A histidine on one of the target's helices stands out in this binding site, cradled by aromatic side chains from the framework of a nanobody (VHH). The target is a pyridoxamine 5'-phosphate oxidase N-terminal domain-containing protein from a Cloacimonadota bacterium. All structures and effects on binding described here are computed predictions, not laboratory measurements.

Target sequence: MTRELKKEIWSYFKDTNIVYLATSANNKPAVRPVTLIFHQDRFFIATGNKDAKIKQIKINNNIEFCLSISDGKNGGYIRGFGQAIFNEDIPTKKEIMDVFEYIKHFWKEPDDPGYILLEIKLAEIEYMKIGKMFARREKI

Starting nanobody sequence: EVQLVESGGGLVQAGGSLRLSCAASGSTFDIFAMGWYRQAPGKQRVVVASILMFGEIKYSNSVKGRFTISRDNAKNTVYLQMNSLKPEDTAVYYCWLMLTARKTYWGQGTQVTVSS

This is the structural model for those sequences.
């Protein structure tokens, strides 16, 4: 993927994004909306340790997300493919909690065993530019 | 600027029910997250329930199964239905909301008193 195309695609990510996250475990797919955090060119999901997606990701950490994009008239999308990694680094979990204050309303401390920080490591993107008829698939 | 208007607090006997409401007023906006905290006399303010626009709801263990958080996006209002109230639920209840993931707006609080 060219630097120019990456800059274009990455420009669609805000601090937080509502995406649909796909997981798969035991030959059974599952999808749900999640809040995708974009911070310093890294992608995270903060979630509870008892959430169903955590059980699925522990079995198979391959994931996809889909971000819908629009200009109000026409649509497009960005599909990200990669792995969900458990980021257990307390300084990182603290930084994300401090920057994204909403996390503090769910978990009190960065070392709370209920607070799981997933880091999404992307390997590939599929990009349907707004108003285009075809998507393009690019390795990162 | 966002203003939070809380209602529904009061005095109730143990085993009773109350419904708290918190309406956000001001400009038209999307609400990222909403919820409730409570502060009992001499104690820290603690989470009661939290809800995202889409996705996760969390209850504290002390209220799970008895309290229900809900939201009406059209009215920018969060609700807390409190059933099977106990004297230990006596507290000032604070609503909060967030328009983005980074900043919390707080209500002034409403007193809930549960008598034996």
């Amino acid at each position: 993927m060219t630097r120019e195309l990456k800059k274009e695609i990455w420009s669609y990510f805000k601090d937080t994004n509502i995406v649909y996250l796909a997981t798969s475990a035991n030959n059974k797919p599952a999808v749900r909306p999640v809040t995708l955090i974009f911070h310093q060119d890294r992608f995270f999901i903060a979630t509870g340790n008892k959430d169903a997606k955590i059980k699925q990701i522990k079995i198979n950490n391959n994931i996809e997300f889909c971000l819908s994009i629009s200009d109000g008239k026409n649509g497009g999308y960005i599909r990200g493919f990669g792995q969900a990694i458990f980021n257990e680094d307390i300084p990182t979990k603290k930084e994300i909690m401090d920057v994204f204050e909403y996390i503090k309303h769910f978990w009190k401390e960065p070392d709370d065993p209920g607070y799981i920080l997933l880091e999404i490591k992307l390997a590939e993107i599929e990009y349907m530019k707004i108003g285009k008829m075809f998507a393009r698939r690019e390795k990162i | 600027e966002v203003q939070l208007v809380e209602s529904g607090g009061g005095l109730v006997q143990a085993g009773g029910s109350l419904r708290l409401s918190c309406a956000a007023s001001g400009s038209t906006f999307d609400i990222f997250a909403m919820g409730w905290y409570r502060q009992a006399p001499g104690k820290q303010r603690v989470v009661v329930a939290s809800i995202l626009m889409f996705g996760e709801i969390k209850y504290s263990n002390s209220v799970k199964g008895r309290f229900t958080i809900s939201r009406d996006n059209a009215k920018n209002t969060v609700y807390l239905q409190m059933n099977s109230l106990k004297p230990e639920d006596t507290a000032v209840y604070y609503c909060w909301l967030m328009l983005t993931a980074r900043k919390t707006y707080w209500g002034q609080g409403t007193q809930v008193t549960v008598s034996s």

Numbering runs sequentially along each chain rather than following an antibody scheme. The histidine is target His105, and its aromatic neighbours are binder Tyr37, Trp96 and Trp106. Nearby, target Glu101 and Tyr102 meet the binder's CDR3, and Tyr102 also touches CDR1. CDR2 lies against target Phe106 and reaches the strand residues Ile18 and Pro33. Each trial makes a change to the best design so far, called the reference, and is judged against it.

## Trial 1: A101I

Binder Ala101, in CDR3, rests against target Tyr102 and forms backbone-to-backbone hydrogen bonds with target Glu101 and Tyr102. With isoleucine in its place, predicted binding is greatly reduced. The variant has no reliable docked arrangement, so its contacts cannot be read. A larger side chain may be hard to accommodate where the two backbones meet.

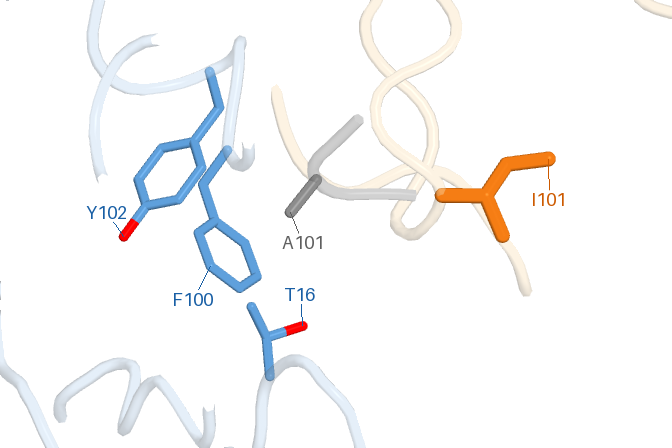
A101I laid onto the reference pose, with the old side chain in gray, the new one in orange, and target Thr16, Phe100 and Tyr102 in blue. Each close-up shows one of several predicted models, with close polar atoms joined by dashes; some don't hold up in repeat predictions, and the text doesn't count them.

## Trial 2: A101N

The same alanine beside target Tyr102 becomes a polar asparagine. This variant underperforms badly in silico, and again the complex cannot be placed with confidence. Since a hydrophobic and a polar replacement fare alike, added bulk is a likelier cause than polarity.

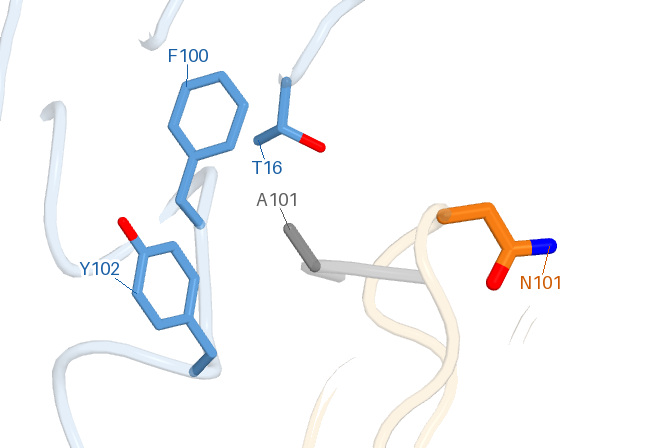
A101N laid onto the reference pose, with target Thr16, Phe100 and Tyr102.

## Trial 3: F32L

Leucine replaces binder Phe32, a CDR1 residue lying against target Thr35 and Tyr102. The result is inferior by the score. Leu32 keeps both neighbours, and binder Glu56 and Ala101 newly touch target Thr47 and Phe100, respectively, but binder Thr104 loses a hydrogen bond to target Glu101. A flat aromatic ring probably fits beside Tyr102 better than a smaller, branched chain.

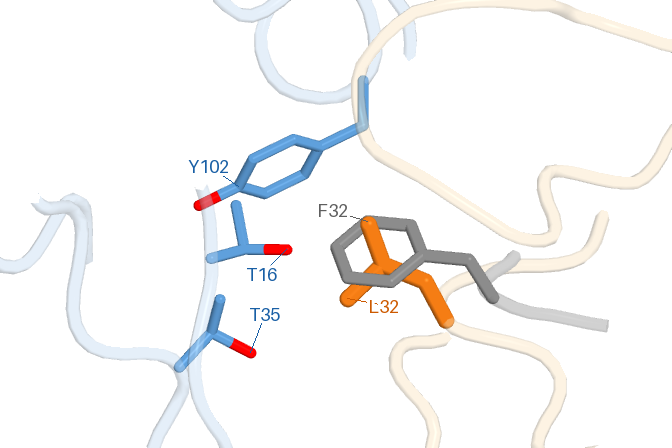
F32L with target Thr16, Thr35 and Tyr102.

## Trial 4: E56Q

Binder Glu56, in CDR2, touches target Phe106 and sits near the like charge of target Asp51. Glutamine keeps its shape without the charge. Predicted binding is essentially unchanged, and the reference stays. Gln56 still touches Phe106, which suggests that the neighbouring negative charges cost little.

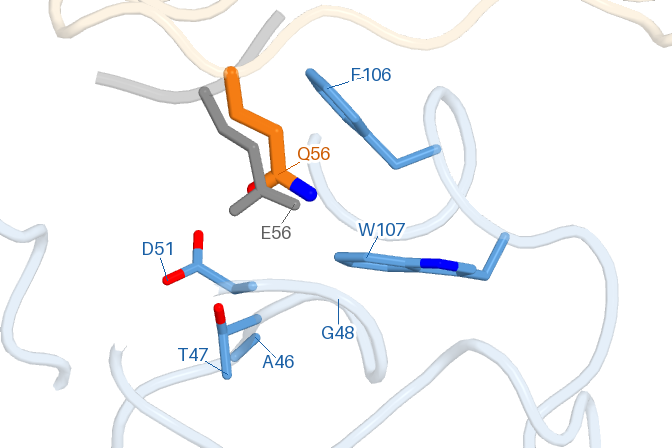
E56Q with target Ala46, Thr47, Gly48, Asp51, Phe106 and Trp107.

## Trial 5: M53D

Binder Met53, a CDR2 residue with no consistent target contact, becomes aspartate. The variant outperforms the reference in silico, and M53D is carried forward. Asp53 lies against target Ile18, while neighbouring binder Phe54 gains contact with target Val34 and Thr35. No salt bridge appears, so the benefit may come from the way the loop settles on the target's strands.

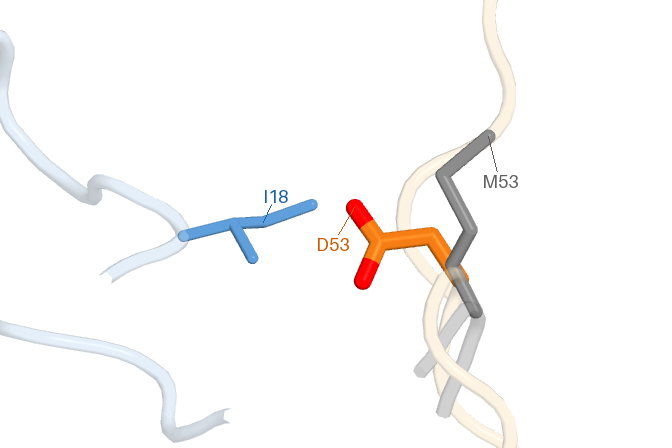
M53D beside target Ile18.

## Trial 6: K103D

This change reverses the charge of binder Lys103, a CDR3 residue that only grazes target Glu101. It is predicted to be harmful. Asp103 brings a negative charge close to that glutamate, making repulsion the likely explanation. Charges act at a distance, so even a peripheral residue can matter.

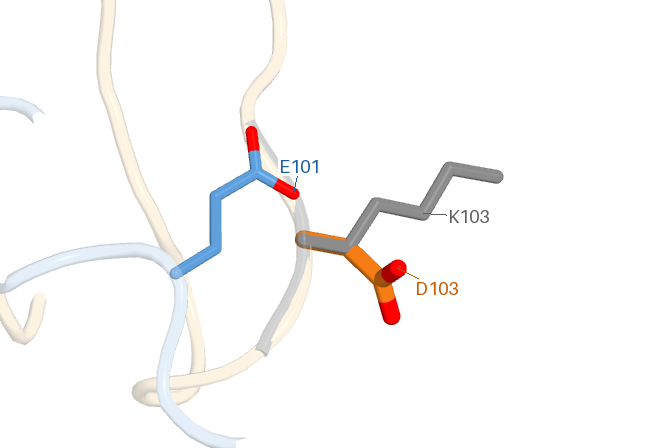
K103D beside target Glu101.

## Trial 7: A101W

Tryptophan takes the place of binder Ala101, whose backbone pairs with target Glu101 and Tyr102. By the score, the variant is far inferior. The backbone pairing survives, and the new ring touches target Asp15, Thr16 and Phe100 as well as Tyr102, yet binder Thr104 loses a hydrogen bond to target Glu101. The bulk plausibly disturbs CDR3 more than the added contacts can repay.

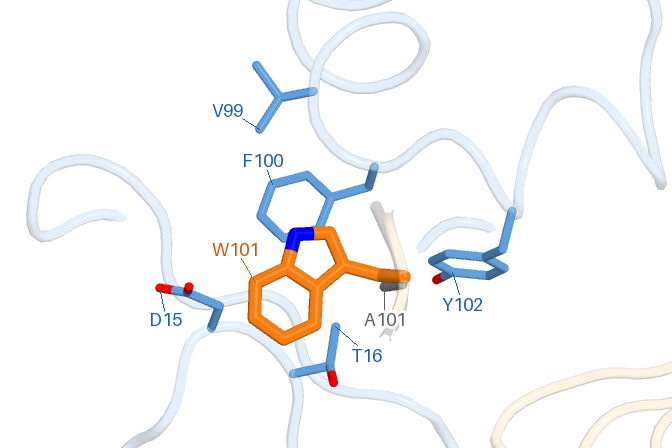
A101W with target Asp15, Thr16, Val99, Phe100 and Tyr102.

## Trial 8: F32N

Binder Phe32 exchanges the ring that meets target Thr35 and Tyr102 for the small amide of asparagine. Predicted binding is sharply reduced, and no trustworthy pose emerges. Taken with the milder loss for leucine, this suggests that the position needs hydrophobic surface, preferably aromatic.

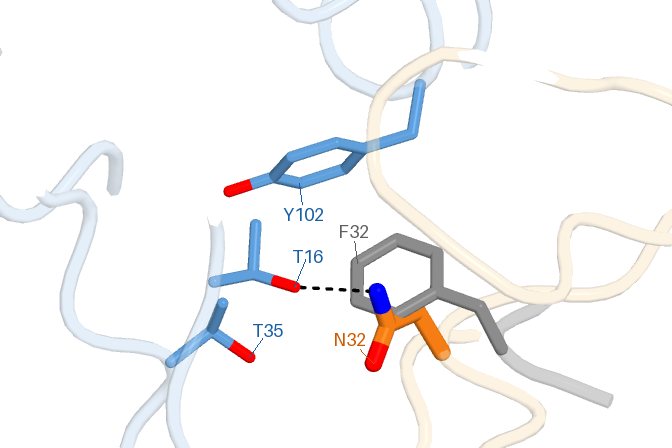
F32N with target Thr16, Thr35 and Tyr102.

## Trial 9: W96H

Binder Trp96, at the start of CDR3, presses against target His105 and here becomes histidine. The change is predicted to be very harmful, leaving the binder's placement uncertain. A smaller, more polar ring probably cannot supply the broad surface that tryptophan offers to His105.

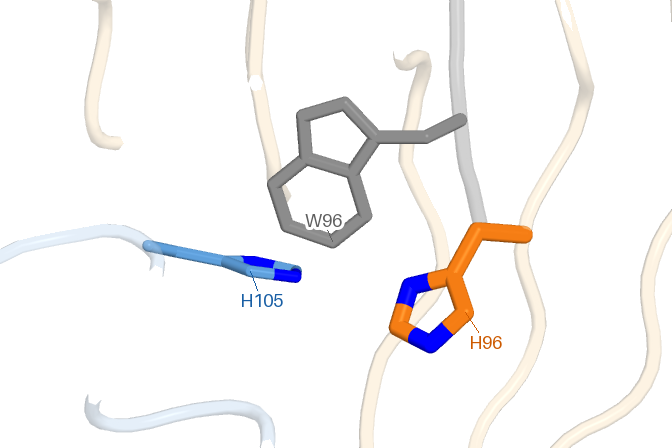
W96H beside target His105.

## Trial 10: F54S

In the reference, binder Phe54 of CDR2 covers target Pro33, Val34 and Thr35. Serine removes its ring. Predicted binding is improved, and F54S joins M53D in the reference. Ser54 touches target Ile18, and binder Phe32 gains contact with target Thr16. Binder Glu56 leaves the vicinity of target Asp51, rests on Val34 and hydrogen bonds to the backbone of Thr35. The smaller residue appears to open this strand to Glu56.

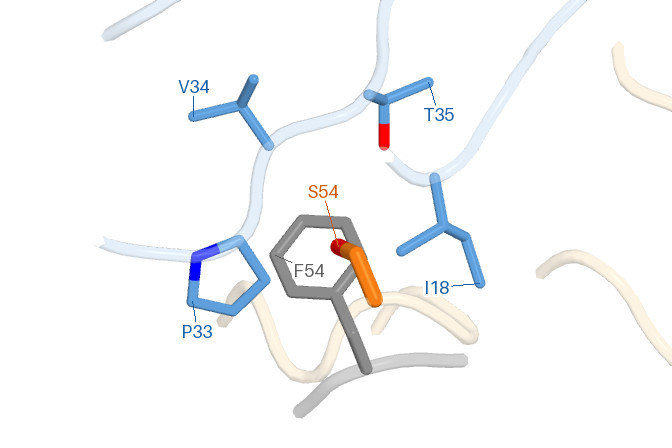
F54S with target Ile18, Pro33, Val34 and Thr35.

## Trial 11: T100N

Asparagine replaces binder Thr100, a CDR3 residue without a lasting partner on the target. The change is predicted to be harmless but brings no clear gain, so it is not kept. Asn100 finds no partner either, consistent with a side chain that contributes little to the interface.

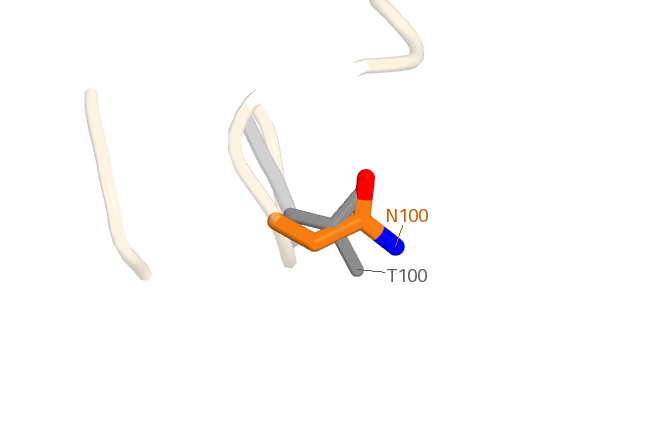
T100N, with no target residue near enough to be drawn.

## Trial 12: I57P

Binder Ile57, in CDR2, makes only glancing contact with target Phe106 and is changed to proline. The variant underperforms by a wide margin in silico and yields no dependable pose. So slight a contact hardly explains the loss. Proline restricts the backbone and lacks an amide hydrogen, so it may distort the segment carrying binder Glu56 and Lys58.

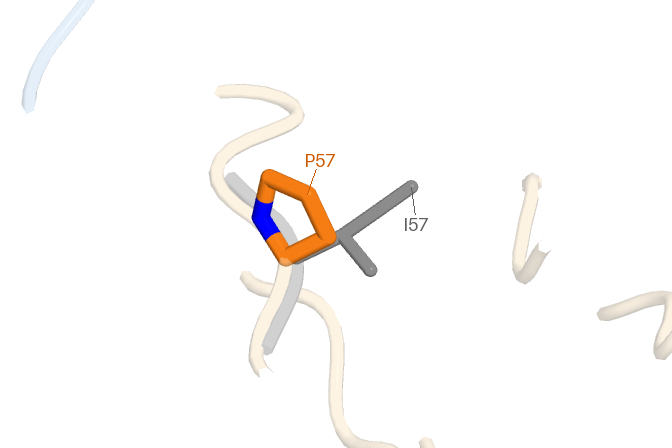
I57P, with no target residue within drawing range.

## Trial 13: S50M

Binder Ser50, in CDR2, hydrogen bonds to the backbone of target His105 and touches Phe106. Methionine here is greatly inferior by the score. Met50 still meets Phe106, as binder Val47 now does, but the serine's hydrogen bond is gone. Binder Leu52 loses its contact with Phe106, binder Lys58 its hydrogen bond to that residue, and binder Thr104 its backbone bond to target Glu101. The long side chain seems to wedge apart a closely fitted region.

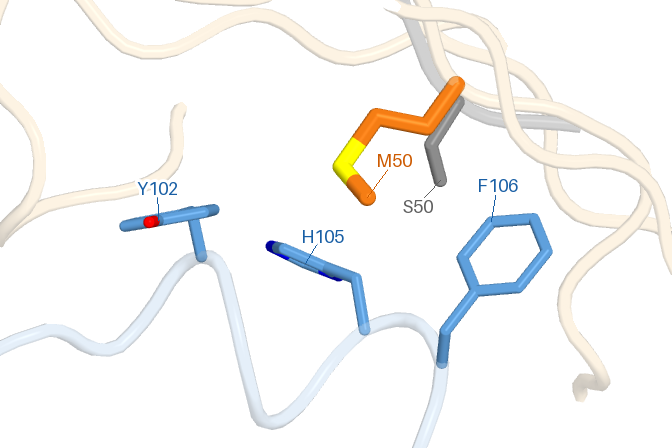
S50M with target Tyr102, His105 and Phe106.

## Trial 14: L52M

Binder Leu52, in CDR2, nestles against target Tyr102 and Phe106. Methionine is similarly hydrophobic, but longer and unbranched. Predicted binding is strongly reduced. Although Met52 retains both aromatic partners, binder Ser54 shifts from target Ile18 to Val34, and binder Glu56 loses its hold on Val34 and the Thr35 backbone. Leucine's shape may therefore position the rest of the loop.

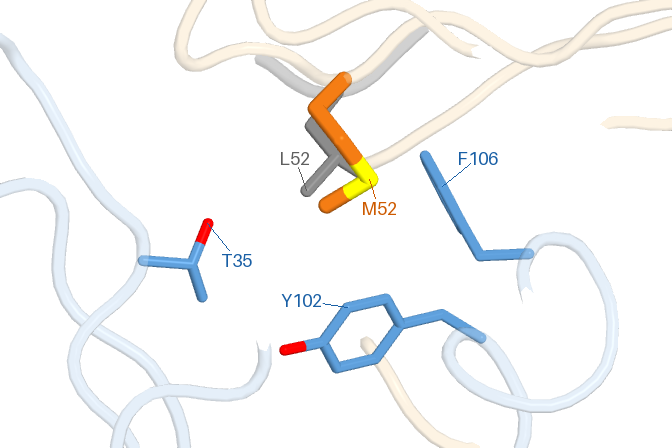
L52M with target Thr35, Tyr102 and Phe106.

## Trial 15: K58G

Binder Lys58, in CDR2, hydrogen bonds to the backbone of target Phe106 and lies along Phe106 and Trp107. Glycine removes the side chain altogether. The variant is superior by the score and becomes the reference. Gly58 merely brushes Phe106 and no new interaction appears, so the contacts do not explain the gain.

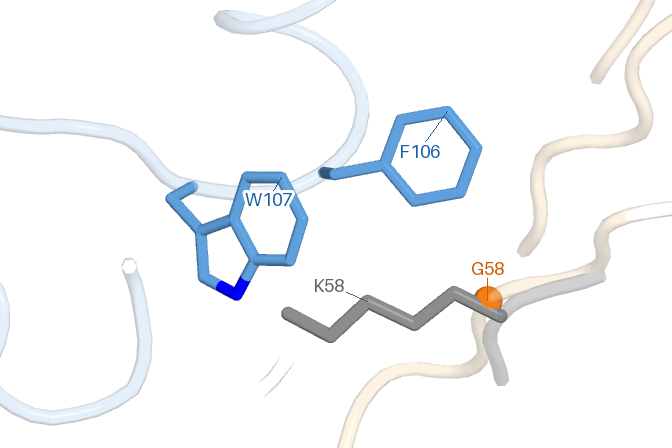
K58G with target Phe106 and Trp107.

## Trial 16: A101E

Glutamate replaces binder Ala101 at the backbone pairing with target Glu101 and Tyr102. This variant underperforms in silico. The new residue keeps the pairing and touches target Thr16, Phe100 and Tyr102, but its charge lies near target Asp15. As with tryptophan, binder Thr104 loses a hydrogen bond to target Glu101. Repulsion may contribute, though the feature shared by every replacement tried here is greater size than alanine.

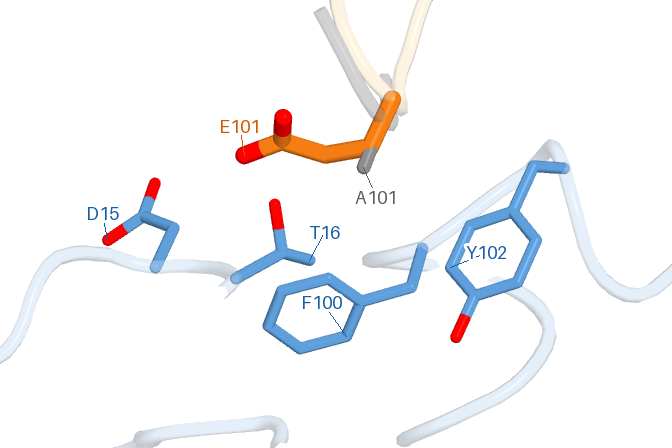
Binder A101E with target Asp15, Thr16, Phe100 and Tyr102.

## Trial 17: W96S

Binder Trp96, which flanks target His105, is cut down to serine. The change is predicted to be severely harmful. Ser96 makes no persistent target contact, binder Ser50 and Thr104 lose their hydrogen bonds to His105, and Ser50 also parts from target Phe106. Together with W96H, this implies that the large ring helps hold the histidine where its other partners can reach it.

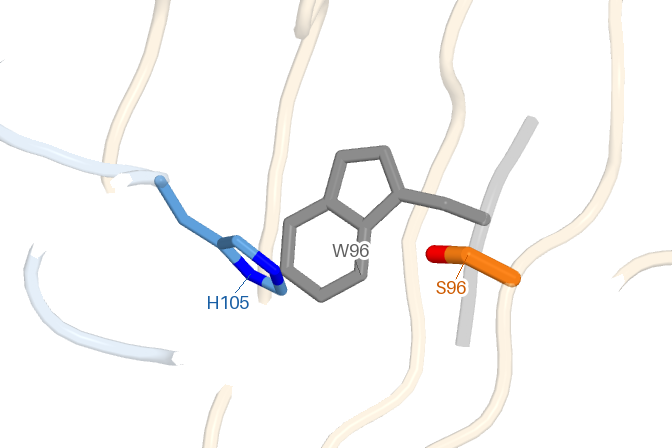
W96S beside target His105.

## The resulting design

The best design overall carries M53D, F54S and K58G, all in CDR2. It far outperforms the starting nanobody in silico, and its interface is predicted with confidence.

Final nanobody sequence: EVQLVESGGGLVQAGGSLRLSCAASGSTFDIFAMGWYRQAPGKQRVVVASILDSGEIGYSNSVKGRFTISRDNAKNTVYLQMNSLKPEDTAVYYCWLMLTARKTYWGQGTQVTVSS

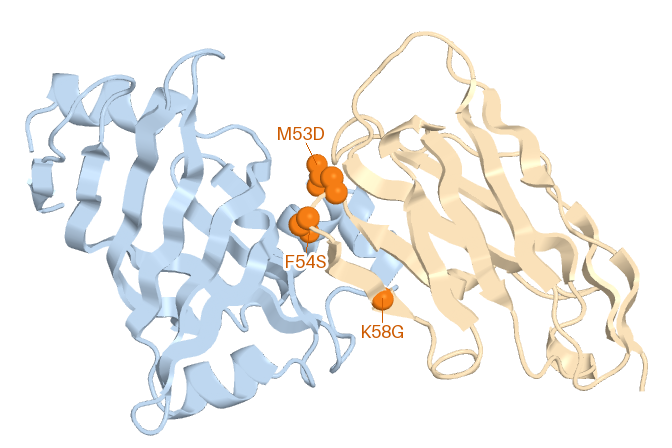
The whole final complex, with the target in pale blue, the binder in pale orange and the side chains that differ from the start as orange spheres.

## What the target asks of a binder

The predictions favor a close fit around target His105, with tryptophan at binder position 96 and a small hydrogen-bonding serine at 50. Binder Tyr37, Val47, Thr104 and Trp106 complete this enclosure, and binder Arg102 forms a salt bridge with target Asp15, although none of these is tested by a change. Around target Tyr102, the preferred binder residues are an aromatic phenylalanine at 32, a branched leucine at 52 and a small alanine at 101, where the backbones pair.

Along the target's strands, the predictions favor short polar residues, aspartate at binder position 53 and serine at 54, with binder Glu56 hydrogen bonding to target Thr35. Glycine is preferred to lysine at 58, for reasons that remain unclear. On the binder, the predictions argue against added bulk at 50 or 101, smaller side chains at 32 or 96, methionine at 52, proline at 57, and a negative charge at 103 beside target Glu101.